Scientist: A lysine lies among leucines on a strand of this Sulfolobaceae esterase, with a nanobody's phenylalanine resting against it. Here are the sequences.

The esterase target: MQNLEYVFEDVVRIYDTDAQGIAHYAAYYRFFTNTIEKFFNEKVGIPYPNVNEELWFVMVESHAVYHKPVKLGDRLTVLLSVKLLSKKVIRFDLKILNKGDLTTEGYLIQVAINPKIWKSVEIPKEILDKLSLT

The starting nanobody: EVQLVESGGGLVQPGGSLRLSCTTSTSISSFDLMGWYRQAPGKQRELVASIITSGNTVYADSMKGRFTISRDNARNTVFLEMNNLTTEDTAVYYCNAVNFFDTSGLDNYWGQGTQVTVSS

Predicted starting complex, target first:
């Protein structure tokens, strides 16, 4: 079991929805990614996903389970947990509440890449320390 | 058996302040997320504020700057400080505690609610 690292409020916008005002499947990845970006920028204090010229986080797998739809104007509570799967691979788990009800669960798995050589690398210790992943 | 007991509600004049408390029968450190929701007559339940174990918080936009959520682990209590209250804040306020499963789903616990009434 992972402790929650971050909680963020998002809002379903018109560009997230279909003609009936229901969030399109792809919109949930905006909620996931926006939350991860805010965690990095606001709590951790490092850029995401391009940390620096020698370290990028590159997505290799994503998954979402949709329990309940969300609609235009809904205010969403998005919760984030973070863990290492290996020295090179980080997993983000996300859950979305709407009015206290669980609507969506998902995860993103990302690998640390040195973009200059396009090879996987171990996440540097200083980055792990900032993420509290030790 | 988990129990959440709210207190601190009541009648207050516009511009006034109240402090709501939610005491749990188990350690509040055992919950992943705690929070306050409210429901006015004829309206949907809405988030007021949430807090996770690390202390990170979320507030609904209309409550930012006026309301503060906090936790006291030693007293197994979550507080909501409400300032500059208006008649729009009149509602039943519910304490909420959540645990997420490793696989899928959650345990969701609600208090019985405490009435806050703002009127002159």
């Amino acid at each position: 079991m992972q402790n929650l690292e971050y909680v963020f409020e998002d809002v379903v916008r018109i560009y997230d929805t279909d003609a009936q005002g229901i969030a399109h499947y792809a919109a949930y990845y905006r909620f996931f990614t926006n939350t991860i970006e805010k965690f990095f920028n606001e709590k951790v204090g490092i850029p995401y996903p391009n940390v620096n010229e020698e370290l990028w986080f590159v997505m290799v797998e994503s998954h979402a389970v949709y329990h309940k739809p969300v609609k235009l104007g809904d205010r969403l509570t998005v919760l984030l947990s973070v863990k290492l799967l290996s020295k090179k691979v980080i997993r983000f788990d996300l859950k979305i509440l709407n009015k206290g009800d669980l609507t969506t669960e998902g995860y993103l798995i990302q690998v640390a890449i040195n973009p200059k050589i396009w090879k996987s690398v171990e996440i540097p210790k200083e980055i792990l320390d900032k993420l509290s992943l030790t | 058996e988990v129990q959440l007991v709210e207190s601190g509600g009541g009648l207050v004049q516009p511009g006034g302040s109240l402090r709501l408390s939610c005491t749990t029968s188990t350690s509040i450190s055992s919950f992943d997320l705690m929070g306050w929701y409210r429901q006015a007559p004829g309206k949907q339940r809405e988030l007021v504020a949430s807090i996770i174990t690390s202390g990170n918080t979320v507030y609904a936009d209309s409550m930012k700057g006026r309301f503060t959520i906090s936790r006291d682990n030693a007293r197994n209590t979550v507080f909501l400080e409400m300032n500059n209250l208006t008649t729009e804040d009149t509602a039943v306020y519910y304490c909420n505690a959540v645990n997420f499963f490793d696989t899928s789903g959650l345990d969701n616990y609600w208090g019985q609610g405490t009435q806050v009434t703002v009127s002159s």

That lysine is target K95. Numbering runs sequentially along each chain, with no antibody scheme. What are your answers based on?

Colleague: Every structure and effect comes from prediction, and none is measured. Each mutant is compared with the working design, the best so far.

Scientist: Start in the binder's CDR3 with F101→W, D102→Y and G105→F. F101 grazes target K95, D102 grazes target M1 and Q2, and G105's backbone hydrogen-bonds to target E105. Beneficial, detrimental or neutral?

Colleague: Strongly detrimental, as predicted. No reliable pose emerges. The added bulk may crowd the loop, but no single mutation can be blamed.

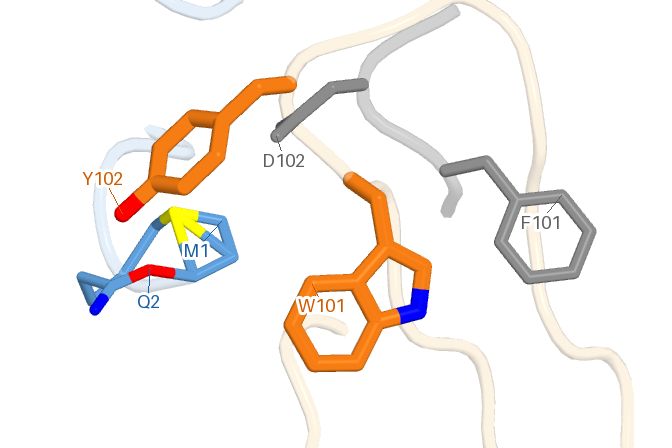
Binder D102→Y and F101→W near target M1 and Q2, with old side chains gray, new ones orange and target residues blue. Dashes in these pictures mark polar contacts in a single prediction; the text counts only contacts that most of the models share.

Scientist: Next, G105→F with Y59→Q in CDR2, where the tyrosine only brushes target E9. Better binder, worse or equivalent?

Colleague: A far worse predicted binder, again without a dependable pose. Both mutants replace G105, which casts suspicion on filling that spot.

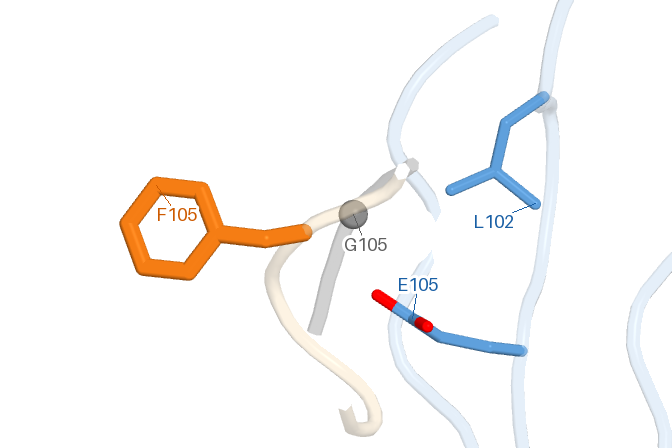
Binder G105→F beside target L102 and E105.

Scientist: Take L33→P in CDR1 and I52→F in CDR2. L33 rests on target L79, and I52 lies along target L4 through V7. Does the pair help or harm?

Colleague: It harms predicted binding badly, and the placement is uncertain. Proline restricts the backbone and phenylalanine needs more room, so either could disturb these hydrophobic contacts.

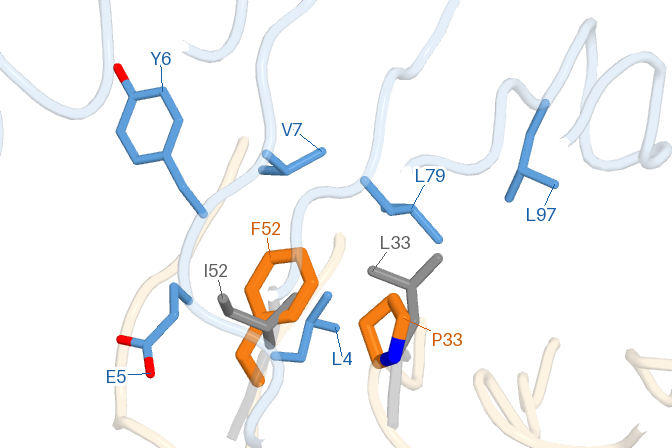
Binder I52→F and L33→P with target L4 through V7, L79 and L97.

Scientist: Now I52→W, F100→D and D102→G. Binder F100 is that phenylalanine against target K95, and it also meets L79 and L97. Is this mutant stronger?

Colleague: No, it's predicted to be much weaker, with no trustworthy pose. Putting a charge against leucines is one plausible cost among the three changes.

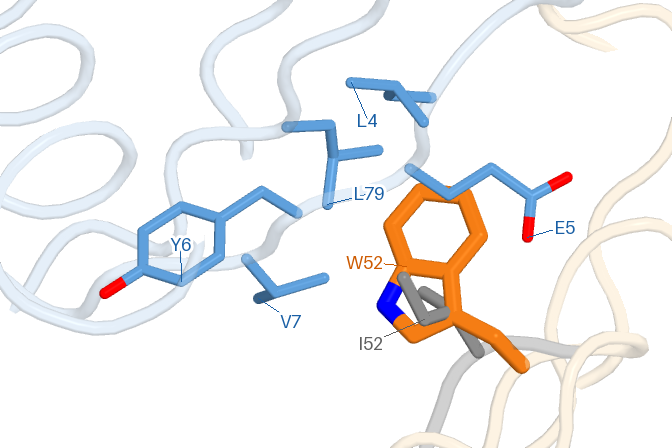
Binder I52→W with target L4 through V7 and L79.

Scientist: And I52→W with N56→I? In CDR2, N56 contacts target Y6 and V7 and hydrogen-bonds to V7's backbone. Which label fits?

Colleague: Detrimental, by prediction. W52 still lies along target E5 through V7, but I56 only skims target K43. Binder L33 leaves target L79, and binder V58 leaves V7 and F8, suggesting that the larger ring displaces its neighbors.

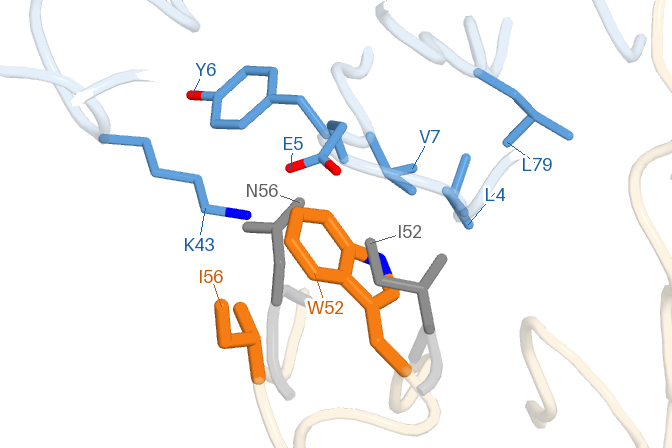
Binder I52→W and N56→I with target L4 through V7, K43 and L79.

Scientist: How would you rate N56→H with L106→E? L106, in CDR3, sits against target L102.

Colleague: A worse binder in the prediction. Histidine preserves the asparagine's contacts, while E106 finds no lasting partner, and binder S104 and G105 lose their hydrogen bonds to target E105. The leucine probably helps hold that stretch down.

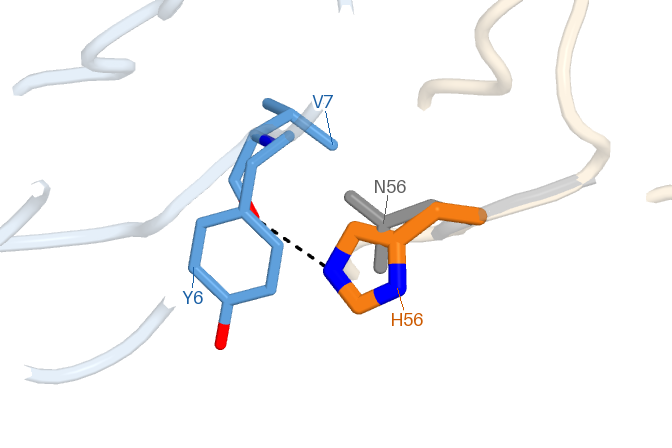
Binder N56→H beside target Y6 and V7.

Scientist: Tell me plainly about Y59→W, by target E9, with G105→L, where the backbone bonds to target E105.

Colleague: Together they harm modelled binding. W59 still only brushes E9. L105 loses the backbone bond and merely grazes target K95, and binder S104 releases E105 too. A side chain here may keep the loop from approaching closely.

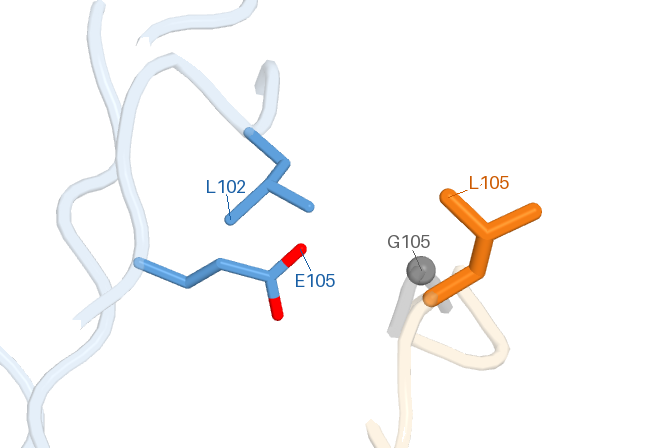
Binder G105→L beside target L102 and E105.

Scientist: Consider F101→D, S104→T and N108→D, all in CDR3. F101 grazes target K95, S104 hydrogen-bonds to target E105, and N108 to target G100's backbone. Any stronger?

Colleague: No, far weaker as computed, and the pose is unreliable. The new acids might be repelled by target D101 and E105, though that is only a guess.

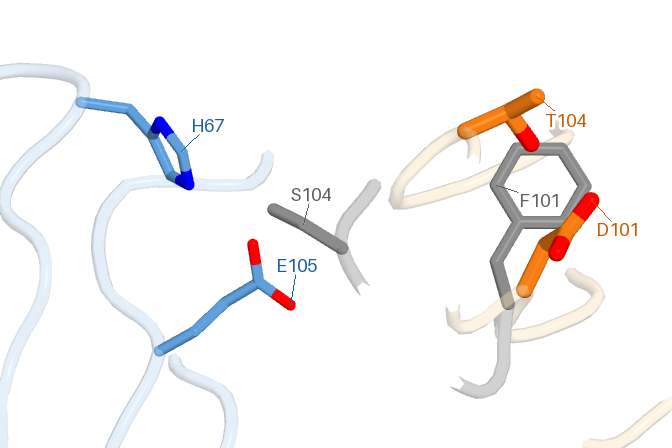
Binder S104→T and F101→D, laid onto the earlier design's pose, with target H67 and E105.

Scientist: What label goes on D32→R with F100→Y? D32, in CDR1, leans on target L4, and F100 covers target L79, K95 and L97.

Colleague: Severely detrimental, says the prediction. With no convincing pose, I can't separate the charge reversal from the added hydroxyl.

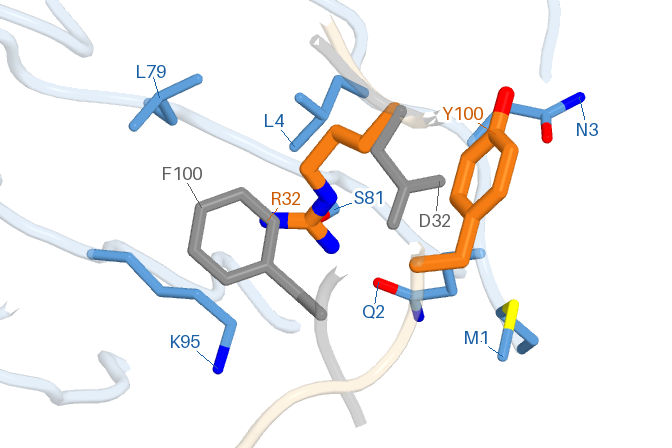
Binder F100→Y and D32→R, laid onto the earlier design's pose, with target M1 through L4, L79, S81 and K95.

Scientist: Evaluate T57→Y, F100→Q and G105→W. T57, in CDR2, hardly reaches target V7, while F100 and G105 have their starting contacts.

Colleague: A worse predicted binder. Y57 stays marginal. Q100 hydrogen-bonds to target S81 but gives up the ring's packing, and both binder W105 and S104 lack the bonds to target E105. New CDR3 contacts with target D93 and K95 apparently don't compensate.

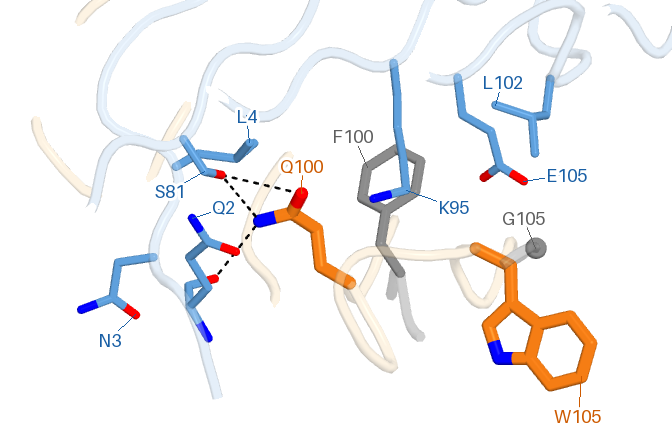
Binder F100→Q and G105→W with target Q2 through L4, S81, K95, L102 and E105.

Scientist: Do V58→Y and F101→K help or harm? V58, in CDR2, lies against target V7, F8 and E9, and F101 just reaches target K95.

Colleague: They help predicted binding, and both enter the working design. Y58 has no persistent contact, and binder N56 loses its bond to target V7. However, K101's backbone hydrogen-bonds to target K95, and binder F100 gains target L4, S81 and D93. A reseated CDR3 may explain the gain, though neither mutation is isolated.

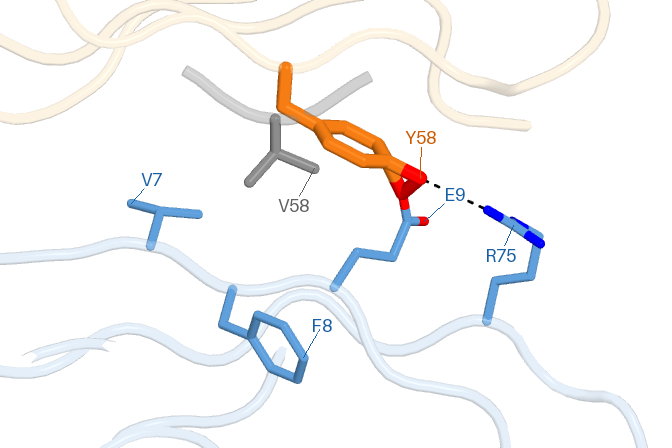
Binder V58→Y with target V7, F8, E9 and R75.

Scientist: From there, L33→Y, Y58→D and F100→E. L33 now touches target L4, Y58 nothing steadily, and F100 target L4, L79, S81, D93 and K95. Is that stronger?

Colleague: No, it's modelled as weaker. Y33 spreads over target V7, T77, L79 and L97. D58 bonds to target E9's backbone but sits near its like charge. E100 forms a salt bridge with target K95, yet binder residues 101, 103 and 105 lose their backbone bonds to that lysine. Those bonds and the ring's packing seem worth more than the charge pair.

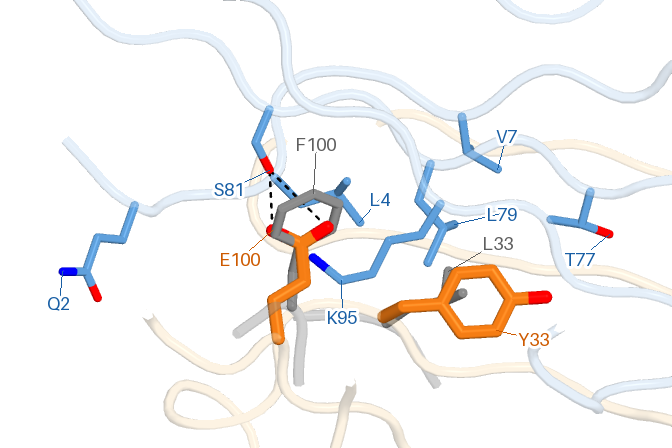
Binder F100→E and L33→Y with target Q2, L4, V7, T77, L79, S81 and K95.

Scientist: Classify Y58→F with G105→E. Y58 has no steady partner, and G105's backbone now bonds to both target K95 and E105.

Colleague: Highly detrimental in the prediction, with no settled pose. I suspect the glutamate, which replaces the glycine and brings a like charge toward target E105.

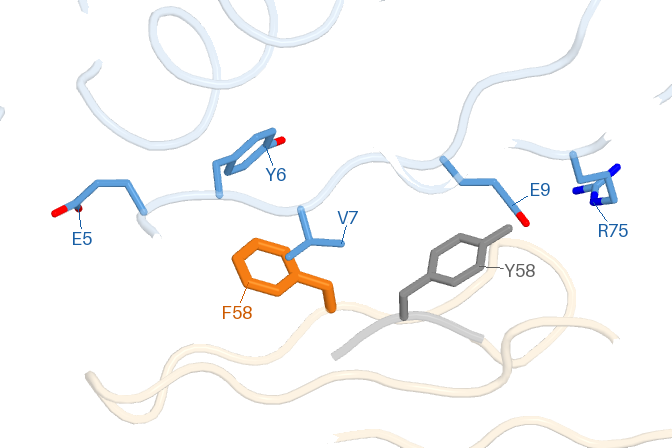
Binder Y58→F with target E5 through V7, E9 and R75.

Scientist: Better or worse with L33→R, S104→T and G105→N? L33 rests on target L4, while S104 and G105 both bond to target E105.

Colleague: Much worse, as computed. R33 only skims a largely hydrophobic patch, including target V7, L79 and L97. T104 and N105 lose their hydrogen bonds, and binder K101 loses its bond to target K95. Both loops appear poorly seated.

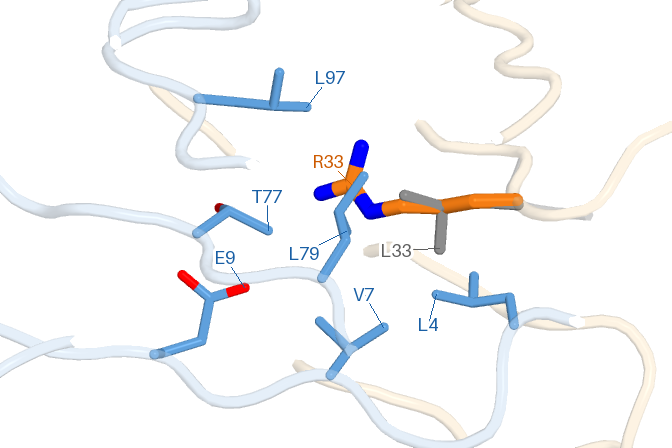
Binder L33→R with target L4, V7, E9, T77, L79 and L97.

Scientist: What do S50→V and K101→L do? S50, in CDR2, makes no steady contact, and K101 bonds through its backbone to target K95.

Colleague: They help, by prediction, and both join the working design. V50 packs against target V7, binder Y58 gains target Y6, and L101 keeps the backbone bond. The added hydrophobic contact could matter, as could removing a positive charge near K95.

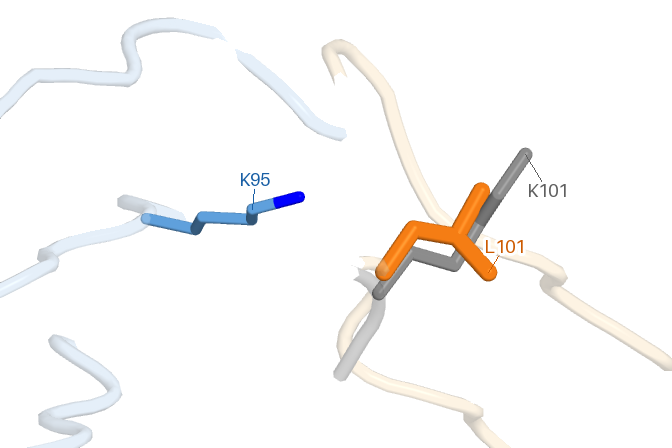
Binder K101→L beside target K95.

Scientist: Does S30→N with G105→A give a stronger binder? S30, in CDR1, has no regular target contact, and G105 bonds to target K95 and E105.

Colleague: No, a far weaker one is predicted. N30 stays out of contact, A105 loses both backbone bonds, and binder F100 slips off target S81 and D93. Although the alanine isn't tested alone, even a methyl seems too much here, perhaps for lack of room or because the loop needs glycine's flexibility.

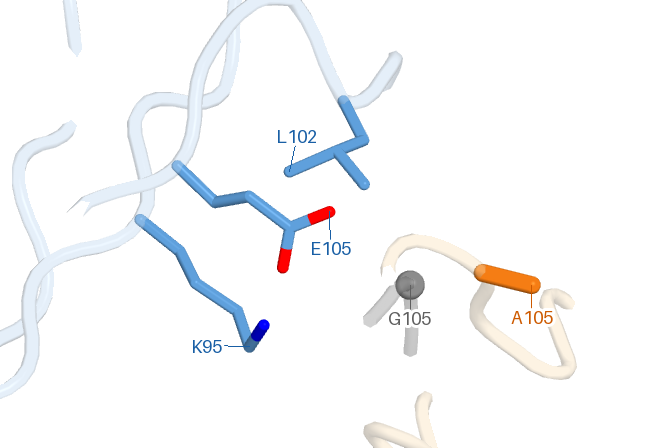
Binder G105→A with target K95, L102 and E105.

Scientist: Give me a label for L101→M with L106→I. L101 has its backbone bond to target K95, and L106 contacts target L97 and L102.

Colleague: Detrimental, as modelled. M101 only grazes target Q2, and both it and binder T103 lose their bonds to K95. I106 keeps target L102 but not L97. Even conservative changes of shape may shift this loop.

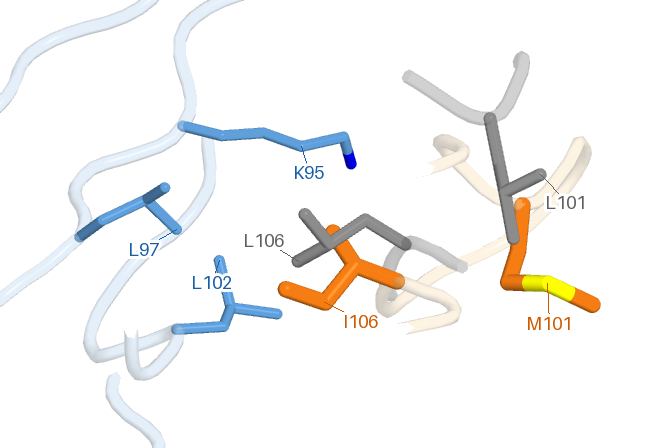
Binder L106→I and L101→M with target K95, L97 and L102.

Scientist: How do N56→I, Y58→V and F100→W compare? N56 now just brushes target K43, Y58 lies on target Y6 and V7, and F100 spans target L4, L79, S81, D93 and K95.

Colleague: A better predicted binder, so all three are kept. W100 retains those contacts and adds target N3 and L94. I56 packs against target Y6 and K43, and the restored V58 against V7 and F8. Binder D32 gains a hydrogen bond to N3, though T103 loses its bond to K95. The broader ring plausibly covers this surface better, but credit is shared. I56 appeared earlier in a losing mutant with W52, so its context may matter.

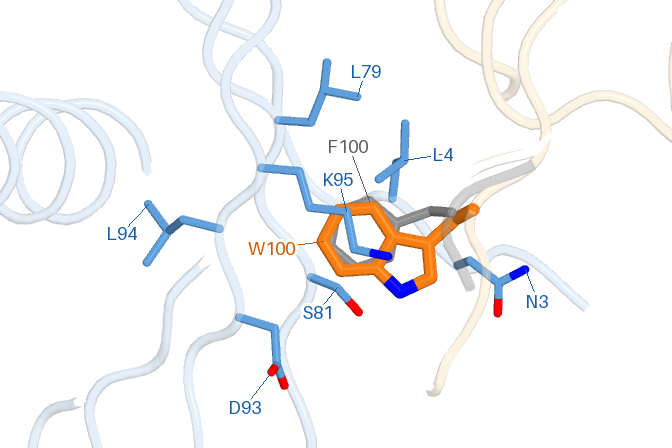
Binder F100→W with target N3, L4, L79, S81 and D93 through K95.

Scientist: Which design is best overall?

Colleague: That one, carrying S50→V, N56→I, F100→W and F101→L. It is predicted to bind far better than the start, with a confidently modelled interface.

Its sequence is: EVQLVESGGGLVQPGGSLRLSCTTSTSISSFDLMGWYRQAPGKQRELVAVIITSGITVYADSMKGRFTISRDNARNTVFLEMNNLTTEDTAVYYCNAVNWLDTSGLDNYWGQGTQVTVSS

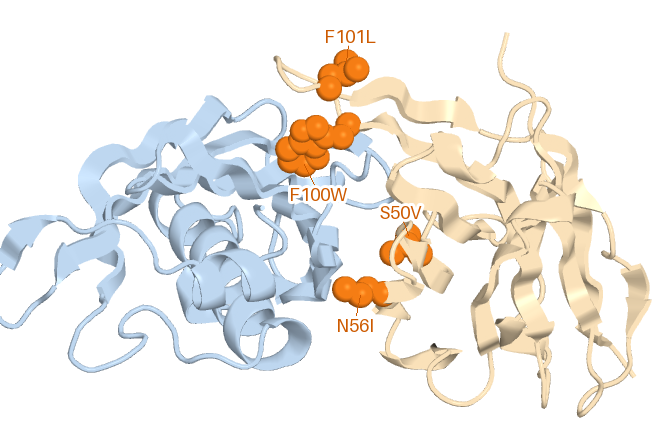
The whole final complex, with the target pale blue, the binder pale orange and side chains that differ from the start as orange spheres.

Scientist: So what does this target want from a binder?

Colleague: The predictions favor a broad aromatic at binder position 100, ideally tryptophan, over target L4, L79 and K95. They favor a close-fitting CDR3, with the backbones of L101 and G105 bonded to target K95, S104 and G105 bonded to target E105, and L106 against target L102.

Along target L4 through F8, they favor aliphatic side chains at binder positions 33, 52, 56 and 58. The framework contributes too, with Y37, Q44 and W110 against the target's K99 and G100 loop, and R45 in a salt bridge with target D101.

Above all, they argue against any side chain at binder position 105. Aromatics at 52, acids or glutamine at 100, and replacements for L33, S104 or L106 also appear only in mutants predicted to be weaker, though always alongside other mutations.